The target is NADH-quinone oxidoreductase from Clostridium, possibly just one domain of it: MSKICERMISSLKEEYQQNVEIIENTQMAICIEVNIFLGTVKKVKEYGFNFLVDLTAVEEEGLSCIYHFMSLRTHELIRIKVKLDEKLEIPSLTKDWTAANVQEREVYDLFGINFTGHPNLKRILCPDNFIGHPLRKDFKIIQRR

The starting design is a 69-residue minibinder: MEEFRKIIEEAIEEHRRRFPGMSEKTLKKRVKRALELFNYVNPDGTISPENSKRLLRKLLYHELQLYIQ

Predicted starting complex, target first:
């Protein structure tokens, strides 16, 4: 972890305190809840992590979005994990990164997470008429005769 | 298709690199689940080749837990 990343984490903890958690299982992740998401993204950009590498989701006890940002100057990669509440909503990043457009649609398609403010949030991987979100834990394959 | 096989092989290699203690039985079960989902979502093969490859990679990476550590 670079000195720049350490300073960013310190700045986040100063502003948001216990609402920022660092998890260091296999790889470090900055864990937040959705209510500080936009403020966190602002700091991510401020500290030079300007390239959105990818976005996905995982379901554990609930759904979380996983964002990877990179500094093109230092090539350092950071991971932001955003725990969602029952609304399954999170602000779209399409205003900041055009690369977010397709990736947000993929996450919506596979997990059913709503990216508020996305200009065209529709399925993109599953067929248009497919019912359900196949990466949700409650999704069931139904065999028909 | 060779491209689908390469995607599967790459996901398996990444999983073994990151989880060297996991049994081959567990690995095979997770891969099988991802392929079952892939076939269920795209039973007629009507999804474009590029979207099919992207879908398969996403299913494999999630079933192999490659996003959570």
């Amino acid at each position: 972890m670079s000195k720049i990343c350490e300073r960013m984490i310190s700045s986040l903890k100063e502003e948001y305190q216990q609402n920022v958690e660092i998890i260091e299982n296999t790889q470090m992740a900055i864990c937040i809840e959705v209510n500080i998401f936009l403020g966190t993204v602002k700091k991510v950009k401020e500290y030079g992590f300007n390239f959105l590498v990818d976005l996905t989701a995982v379901e554990e006890e609930g759904l979380s979005c996983i964002y990877h940002f990179m500094s093109l100057r230092t090539h350092e990669l950071i991971r932001i994990k955003v725990k969602l509440d029952e609304k399954l909503e999170i602000p779209s990043l399409t205003k900041d990164w055009t690369a977010a457009n397709v990736q947000e649609r993929e996450v919506y398609d596979l997990f059913g997470i709503n990216f508020t403010g996305h200009p065209n949030l529709k399925r993109i991987l599953c067929p248009d008429n497919f019912i359900g979100h196949p990466l949700r834990k409650d999704f069931k394959i139904i065999q028909r005769r | 298709m060779e491209e689908f096989r390469k995607i599967i092989e790459e996901a398996i290699e990444e999983h073994r690199r990151r989880f060297p203690g996991m049994s081959e039985k567990t690995l095979k079960k997770r891969v099988k689940r991802a392929l079952e989902l892939f076939n269920y979502v795209n039973p007629d093969g009507t999804i474009s080749p590029e979207n099919s490859k992207r879908l398969l990679r996403k299913l494999l990476y999630h079933e192999l837990q490659l996003y959570i550590q």

The site is largely hydrophobic. Binder helix 2 lays L37, Y40 and V41 against target loop residues C126, F130, P134, F139 and I141. Binder helix 3 covers target L110, F111, L125 and L135, and its R54 and K58 form salt bridges with target E106. The binder's tail reaches a target strand at T56 and V58. All structures and binding outcomes here are computed predictions, and none comes from an assay.

Step 1. With L37I+V41I introduced into the starting design, predicted affinity holds steady. Binder L37 rests against target F139 and I141, whereas I37 only grazes target P134 and I141. Binder I41 keeps the valine's partners, target C126, F130 and P134. Both substitutions preserve hydrophobic character, which may be why the pair is tolerated. The starting design remains the running best.

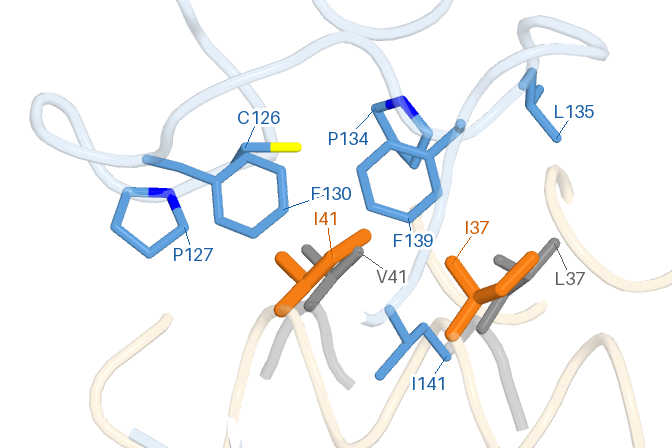
L37I and V41I near target C126, F130, P134, F139 and I141, with old side chains gray, new ones orange and target residues blue. In every panel, a dashed line is a polar contact in that particular model; the discussion ignores those that don't recur across predictions.

Step 2. If E36Y+L37I is applied, binding is expected to go down. Binder E36 hardly reaches target I141, while the larger tyrosine lies against target I141 and Q143. Binder I37 again gives up the leucine's close fit on target F139 and I141. The added aromatic contact may fail to offset that loss, or may carry a cost of its own. Neither substitution is kept.

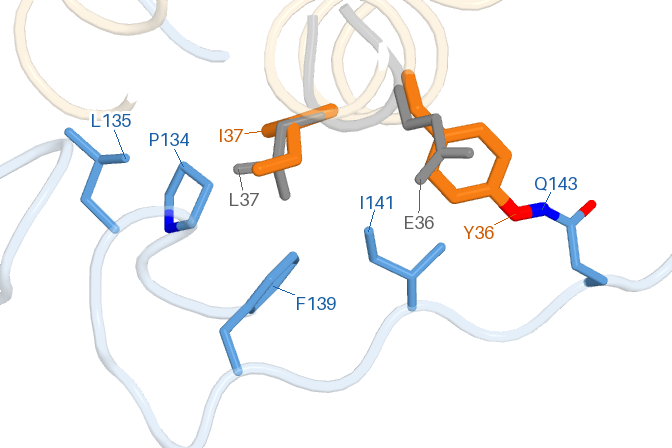
E36Y and L37I beside target P134, F139, I141 and Q143.

Step 3. For the T46P+N51L variant, predicted binding is essentially unchanged. Binder loop position 46 has no lasting target contact as either residue. Binder N51 hydrogen bonds to the backbone of target I124 and sits against target L125; a leucine side chain cannot make that bond and only brushes them. Meanwhile, binder Y67 picks up target V58. The hydrogen bond looks dispensable, but the pair is not carried forward.

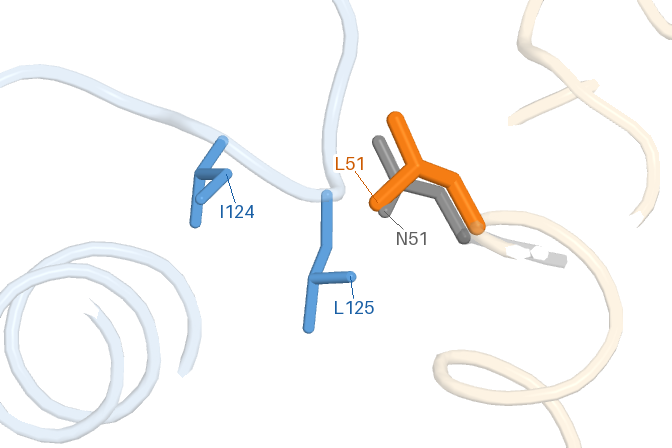
N51L next to target I124 and L125.

Step 4. Applied to the running best, Y40W+L55H strongly disfavors modelled binding. Binder Y40 nestles among target F130, F139, I141 and I142 and hydrogen bonds to the I142 backbone, while binder L55 meets target L125. The variant cannot be placed reliably, so its contacts are unknown. Tryptophan is bulkier and lacks the hydroxyl, and histidine brings polarity to a nonpolar contact, so either could be responsible. Both are dropped.

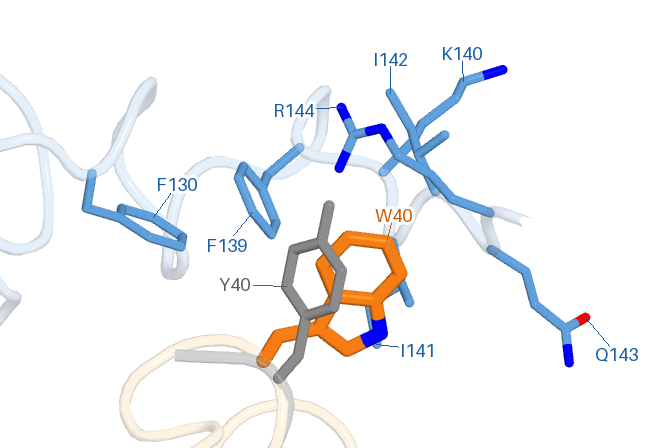
Y40W, laid onto the earlier design's pose, with target F130, F139, I141 and I142.

Step 5. With R33S+N51Y introduced, computed affinity falls. Serine loses the faint contact that binder R33 makes with target F139 and I141. Binder Y51 leans on target I124 and L125, but without the asparagine's hydrogen bond. Since step 3 loses that bond at no net cost, the tyrosine's bulk or serine's low helix propensity seems a likelier cause. The running best stays.

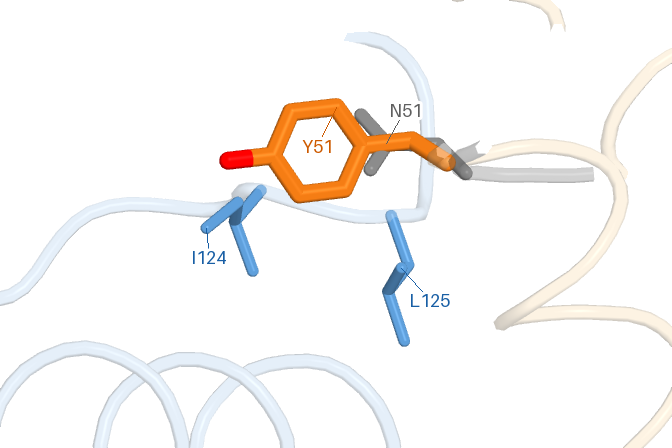
N51Y alongside target I124 and L125.

Step 6. If N51E+Y67R is applied, binding is predicted to weaken. Binder E51 loses the backbone hydrogen bond and only skims target I124 and L125. In the tail, binder Y67 rests on target T56, whereas R67 puts a positive charge near target R79. Repulsion is a plausible explanation, though the glutamate may contribute. The pair is discarded.

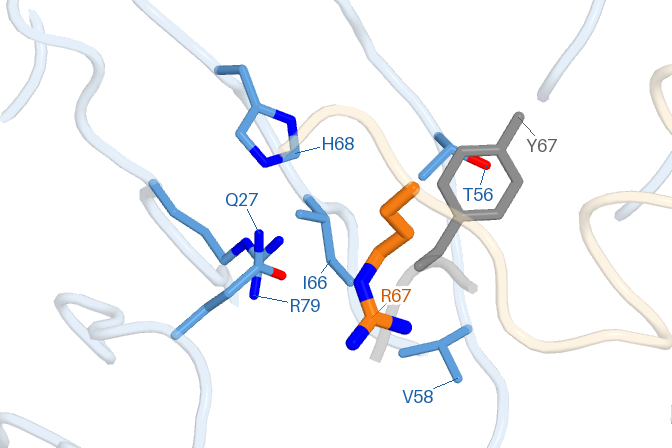
Y67R among target T56, V58, I66, H68 and R79.

Step 7. For the A11V+K58H variant, modelled binding stays about level. Binder position 11, in helix 1, has no steady contact with the target. Binder H58 replaces the lysine's salt bridge to target E106 with a hydrogen bond and still touches target L110. Elsewhere, binder Y67 gains target V58 and binder R54 slips off target L125. A hydrogen bond to target E106 may be an adequate stand-in for the charge pair. Neither substitution is adopted.

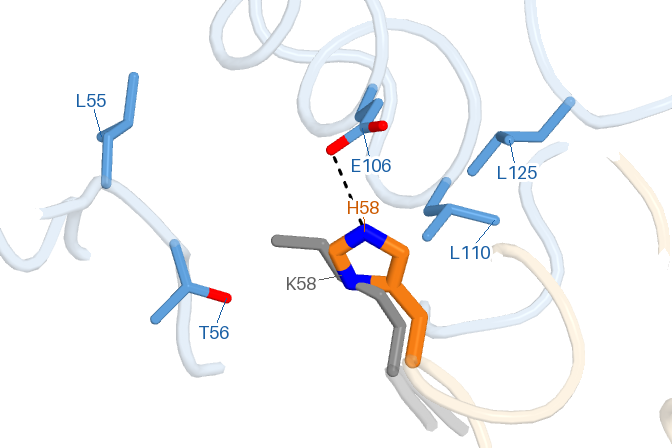
K58H with target T56, E106, L110 and L125.

Step 8. Applied to the running best, N51M+I68K is predicted to be binding-neutral. Binder M51, like leucine, gives up the hydrogen bond and makes only glancing contact with target I124 and L125. Binder position 68 trades hydrophobic contact with target V58 for a backbone hydrogen bond to target R79, while binder Y67 takes up V58. The losses and gains may roughly cancel, and the starting design stays in place.

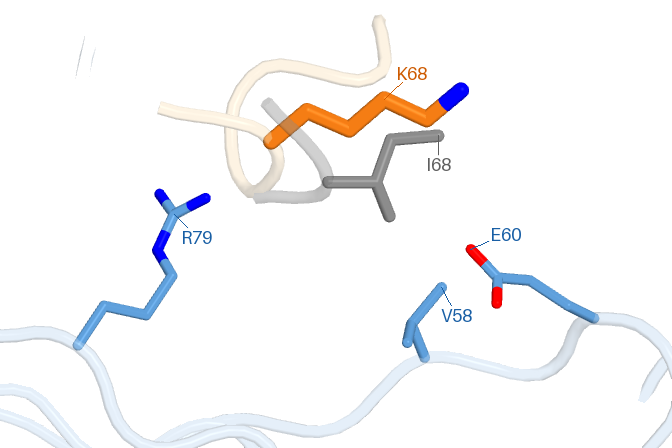
I68K near target V58, E60 and R79.

Step 9. With S52Q+K58W introduced, predicted affinity drops sharply. Binder S52 has no stable target contact, while binder K58 pairs with target E106 and lies against L110. Tryptophan removes that charge and adds a large ring, but no trustworthy arrangement of the complex emerges. The contacts therefore cannot say whether one substitution or the combination is at fault, and both are left behind.

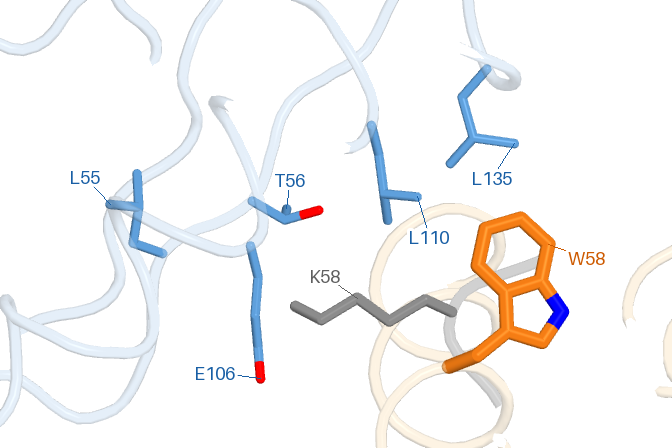
K58W amid target T56, E106, L110 and L135.

Step 10. If K32E+V41I is applied, binding is expected to go up. Binder I41 offers a little more hydrocarbon than valine to the same target residues, C126, F130 and P134. Binder position 32 stays off the interface, though glutamate could ease repulsion in a very basic stretch of helix 2. Binder E36 now settles on target I141, and binder R54 leaves target L125. V41I also appears in the neutral step 1, so neither substitution can claim the gain alone. This variant becomes the running best.

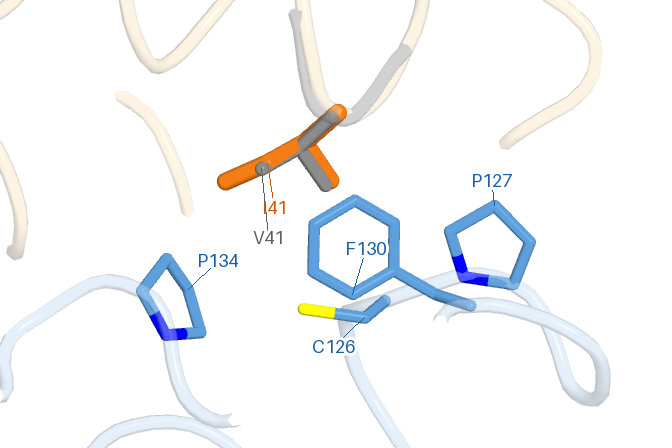
V41I against target C126, P127, F130 and P134.

Step 11. For the N42D+K58R variant, predicted binding improves. Binder D42 meets target P127, where the asparagine has no steady contact. Binder R58 retains the salt bridge to target E106 and the contact with target L110, and adds hydrogen bonds to target T56 and the backbone of target L55. Arginine's broad guanidinium group can serve several acceptors at once, which plausibly suits this polar spot. Binder I68 and Q69 also engage target D54. The contributions cannot be separated, and both substitutions are carried forward.

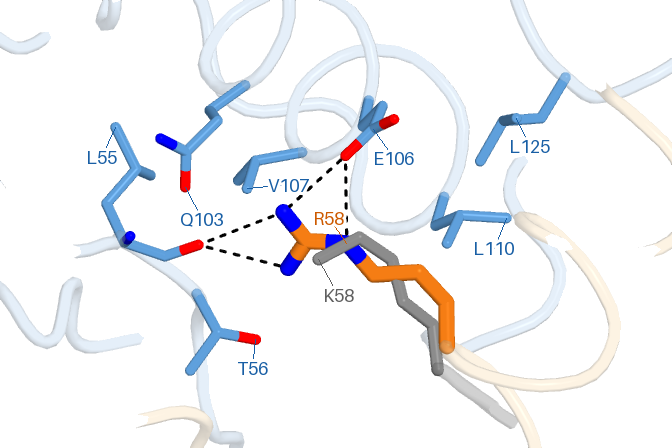
K58R with target L55, T56, E106 and L110.

Step 12. Applied to the running best, M1S+I68G favors computed binding. Binder residue 1 makes no regular target contact either way. Binder I68 lies against target D54 and has a backbone hydrogen bond to target H68, whereas glycine only brushes target D54, T56 and H68. These thinner contacts do not explain the gain, although glycine's flexibility might let the tail sit with less strain. Both substitutions join the running best.

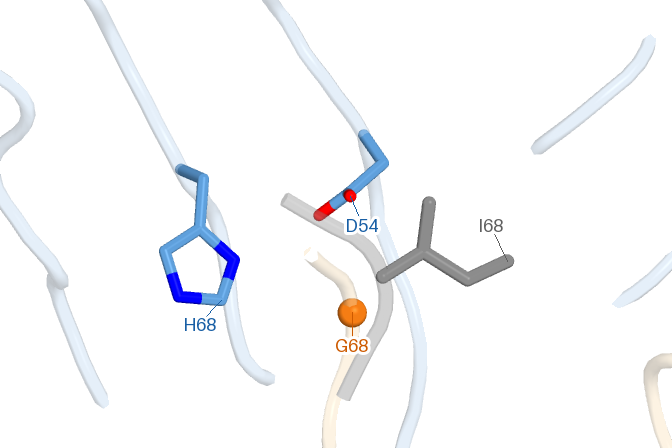
I68G beside target D54 and H68.

Step 13. With D42N+R58N introduced, modelled affinity falls steeply. No dependable binding pose is found, so the fate of binder D42's contact with target P127 is unknown. D42N merely restores a residue that earlier designs accommodate, which points suspicion at R58N. Asparagine is neutral and probably too short to reproduce the arginine's links to target L55, T56 and E106. The running best is retained.

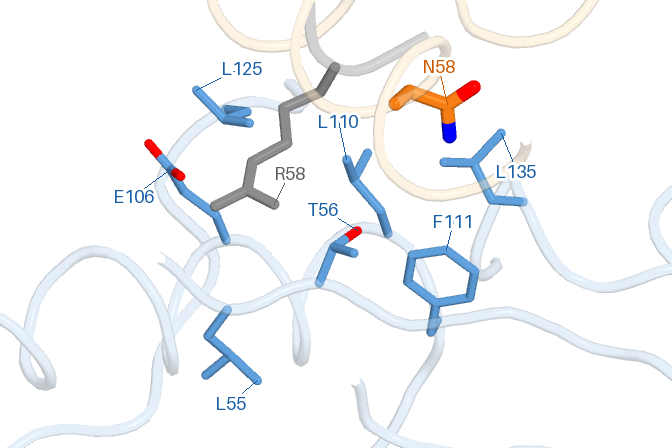
R58N, laid onto the earlier design's pose, with target L55, T56, E106 and L110.

Step 14. If R5E+N51L is applied, binding is expected to stay flat. Binder position 5 is off the interface with either charge. Binder L51 again loses the bond to the target I124 backbone and keeps only a light touch on target I124 and L125. As in step 3, the asparagine appears replaceable, but the pair is not kept.

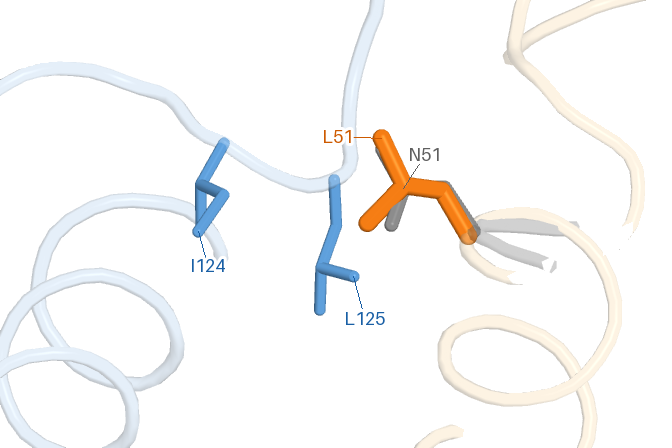
N51L by target I124 and L125.

Step 15. For the Y40S+I41Y variant, predicted binding deteriorates badly. Binder S40 scarcely reaches target I141, forfeiting the tyrosine's contacts with target F130, F139 and I142 and its hydrogen bond. Binder Y41 keeps the isoleucine's partners and adds target L110, while binder N51 comes away from target L125. Stripping the ring from position 40 is the likely cost, though crowding at 41 cannot be excluded. Both are rejected.

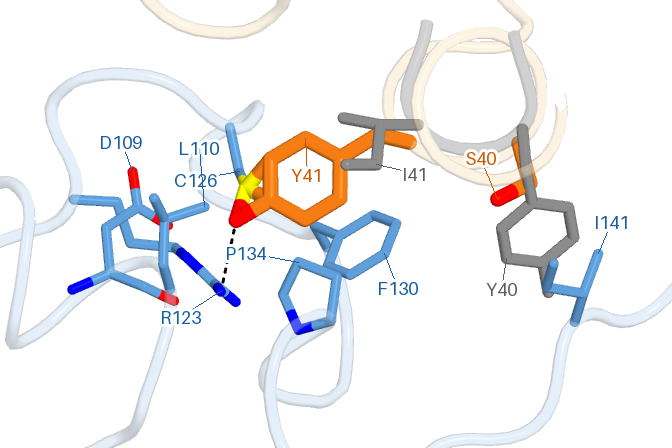
Y40S and I41Y among target L110, C126, F130, P134 and I141.

Step 16. Applied to the running best, K25E+R58W is computed to be binding-neutral. Binder position 25 does not engage the target. Binder W58 loses the salt bridge and the bonds to target L55 and T56, but hydrogen bonds to target E106 and spreads over target T56, V107, L110, F111 and L135. Binder L37 gains target P134, and binder Y67 shifts from target V58 and I66 to T56. Hydrophobic burial may repay the lost polar bonds, suggesting that step 9 reflects S52Q or the different sequence background. The running best is unchanged.

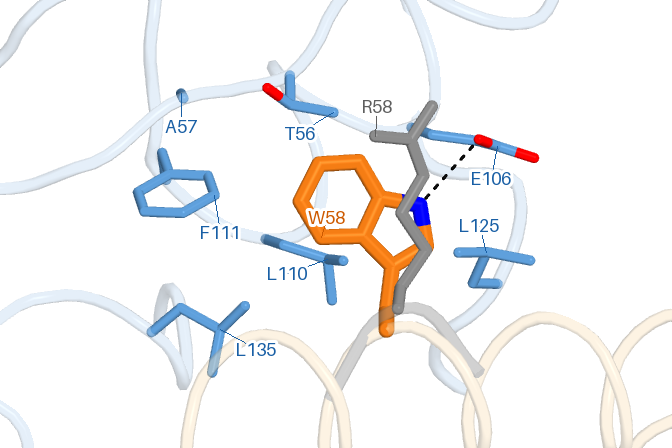
R58W with target T56, E106, L110, F111 and L135.

Step 17. With R18Q+L55V introduced, predicted affinity falls a long way. Glutamine removes the charge of binder R18 from near target R79, which would ordinarily be expected to help. Binder V55 still touches target L125, but binder N51 loses that residue, binder R58 loses its bond to target T56, and binder Y67 loses target I66. Valine is shorter than leucine and less suited to a helix, so it may unsettle helix 3, although R18Q is not ruled out. Neither is kept.

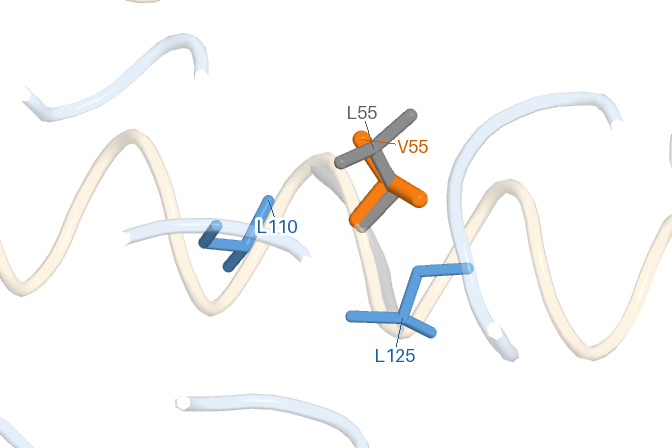
L55V near target L110 and L125.

The overall best is the step 12 design, carrying M1S+K32E+V41I+N42D+K58R+I68G. Its interface is modelled with confidence, and it is predicted to bind far better than the start.

Its sequence is: SEEFRKIIEEAIEEHRRRFPGMSEKTLKKRVERALELFNYIDPDGTISPENSKRLLRRLLYHELQLYGQ

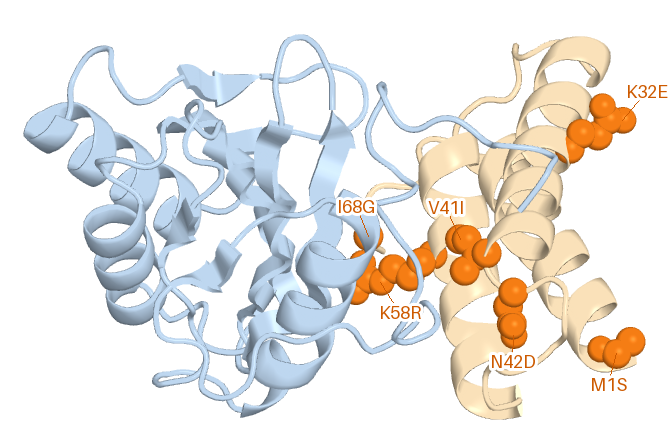
The whole final complex, with the target pale blue, the binder pale orange and side chains that differ from the start as orange spheres.

For this target, the predictions favor a hydrophobic face on binder helix 2: leucine at 37, tyrosine at 40 with its bond to the target I142 backbone, and a branched aliphatic residue such as isoleucine at 41. On helix 3 they favor leucine at 55 against target L125, with binder L59 and H62 covering target L135. Binder position 58 appears to need a side chain that can both bond to target E106 and lie against L110. The best design uses arginine there, and histidine and tryptophan each appear in a neutral variant.

Binder E32, D42 and G68 accompany predicted gains, though none is tested alone, and position 51 tolerates leucine or methionine. Bearing in mind that every substitution comes paired with another, the predictions argue against serine or tryptophan at binder position 40, valine or histidine at 55, a short polar residue at 58, and a positive charge at 67 beside target R79.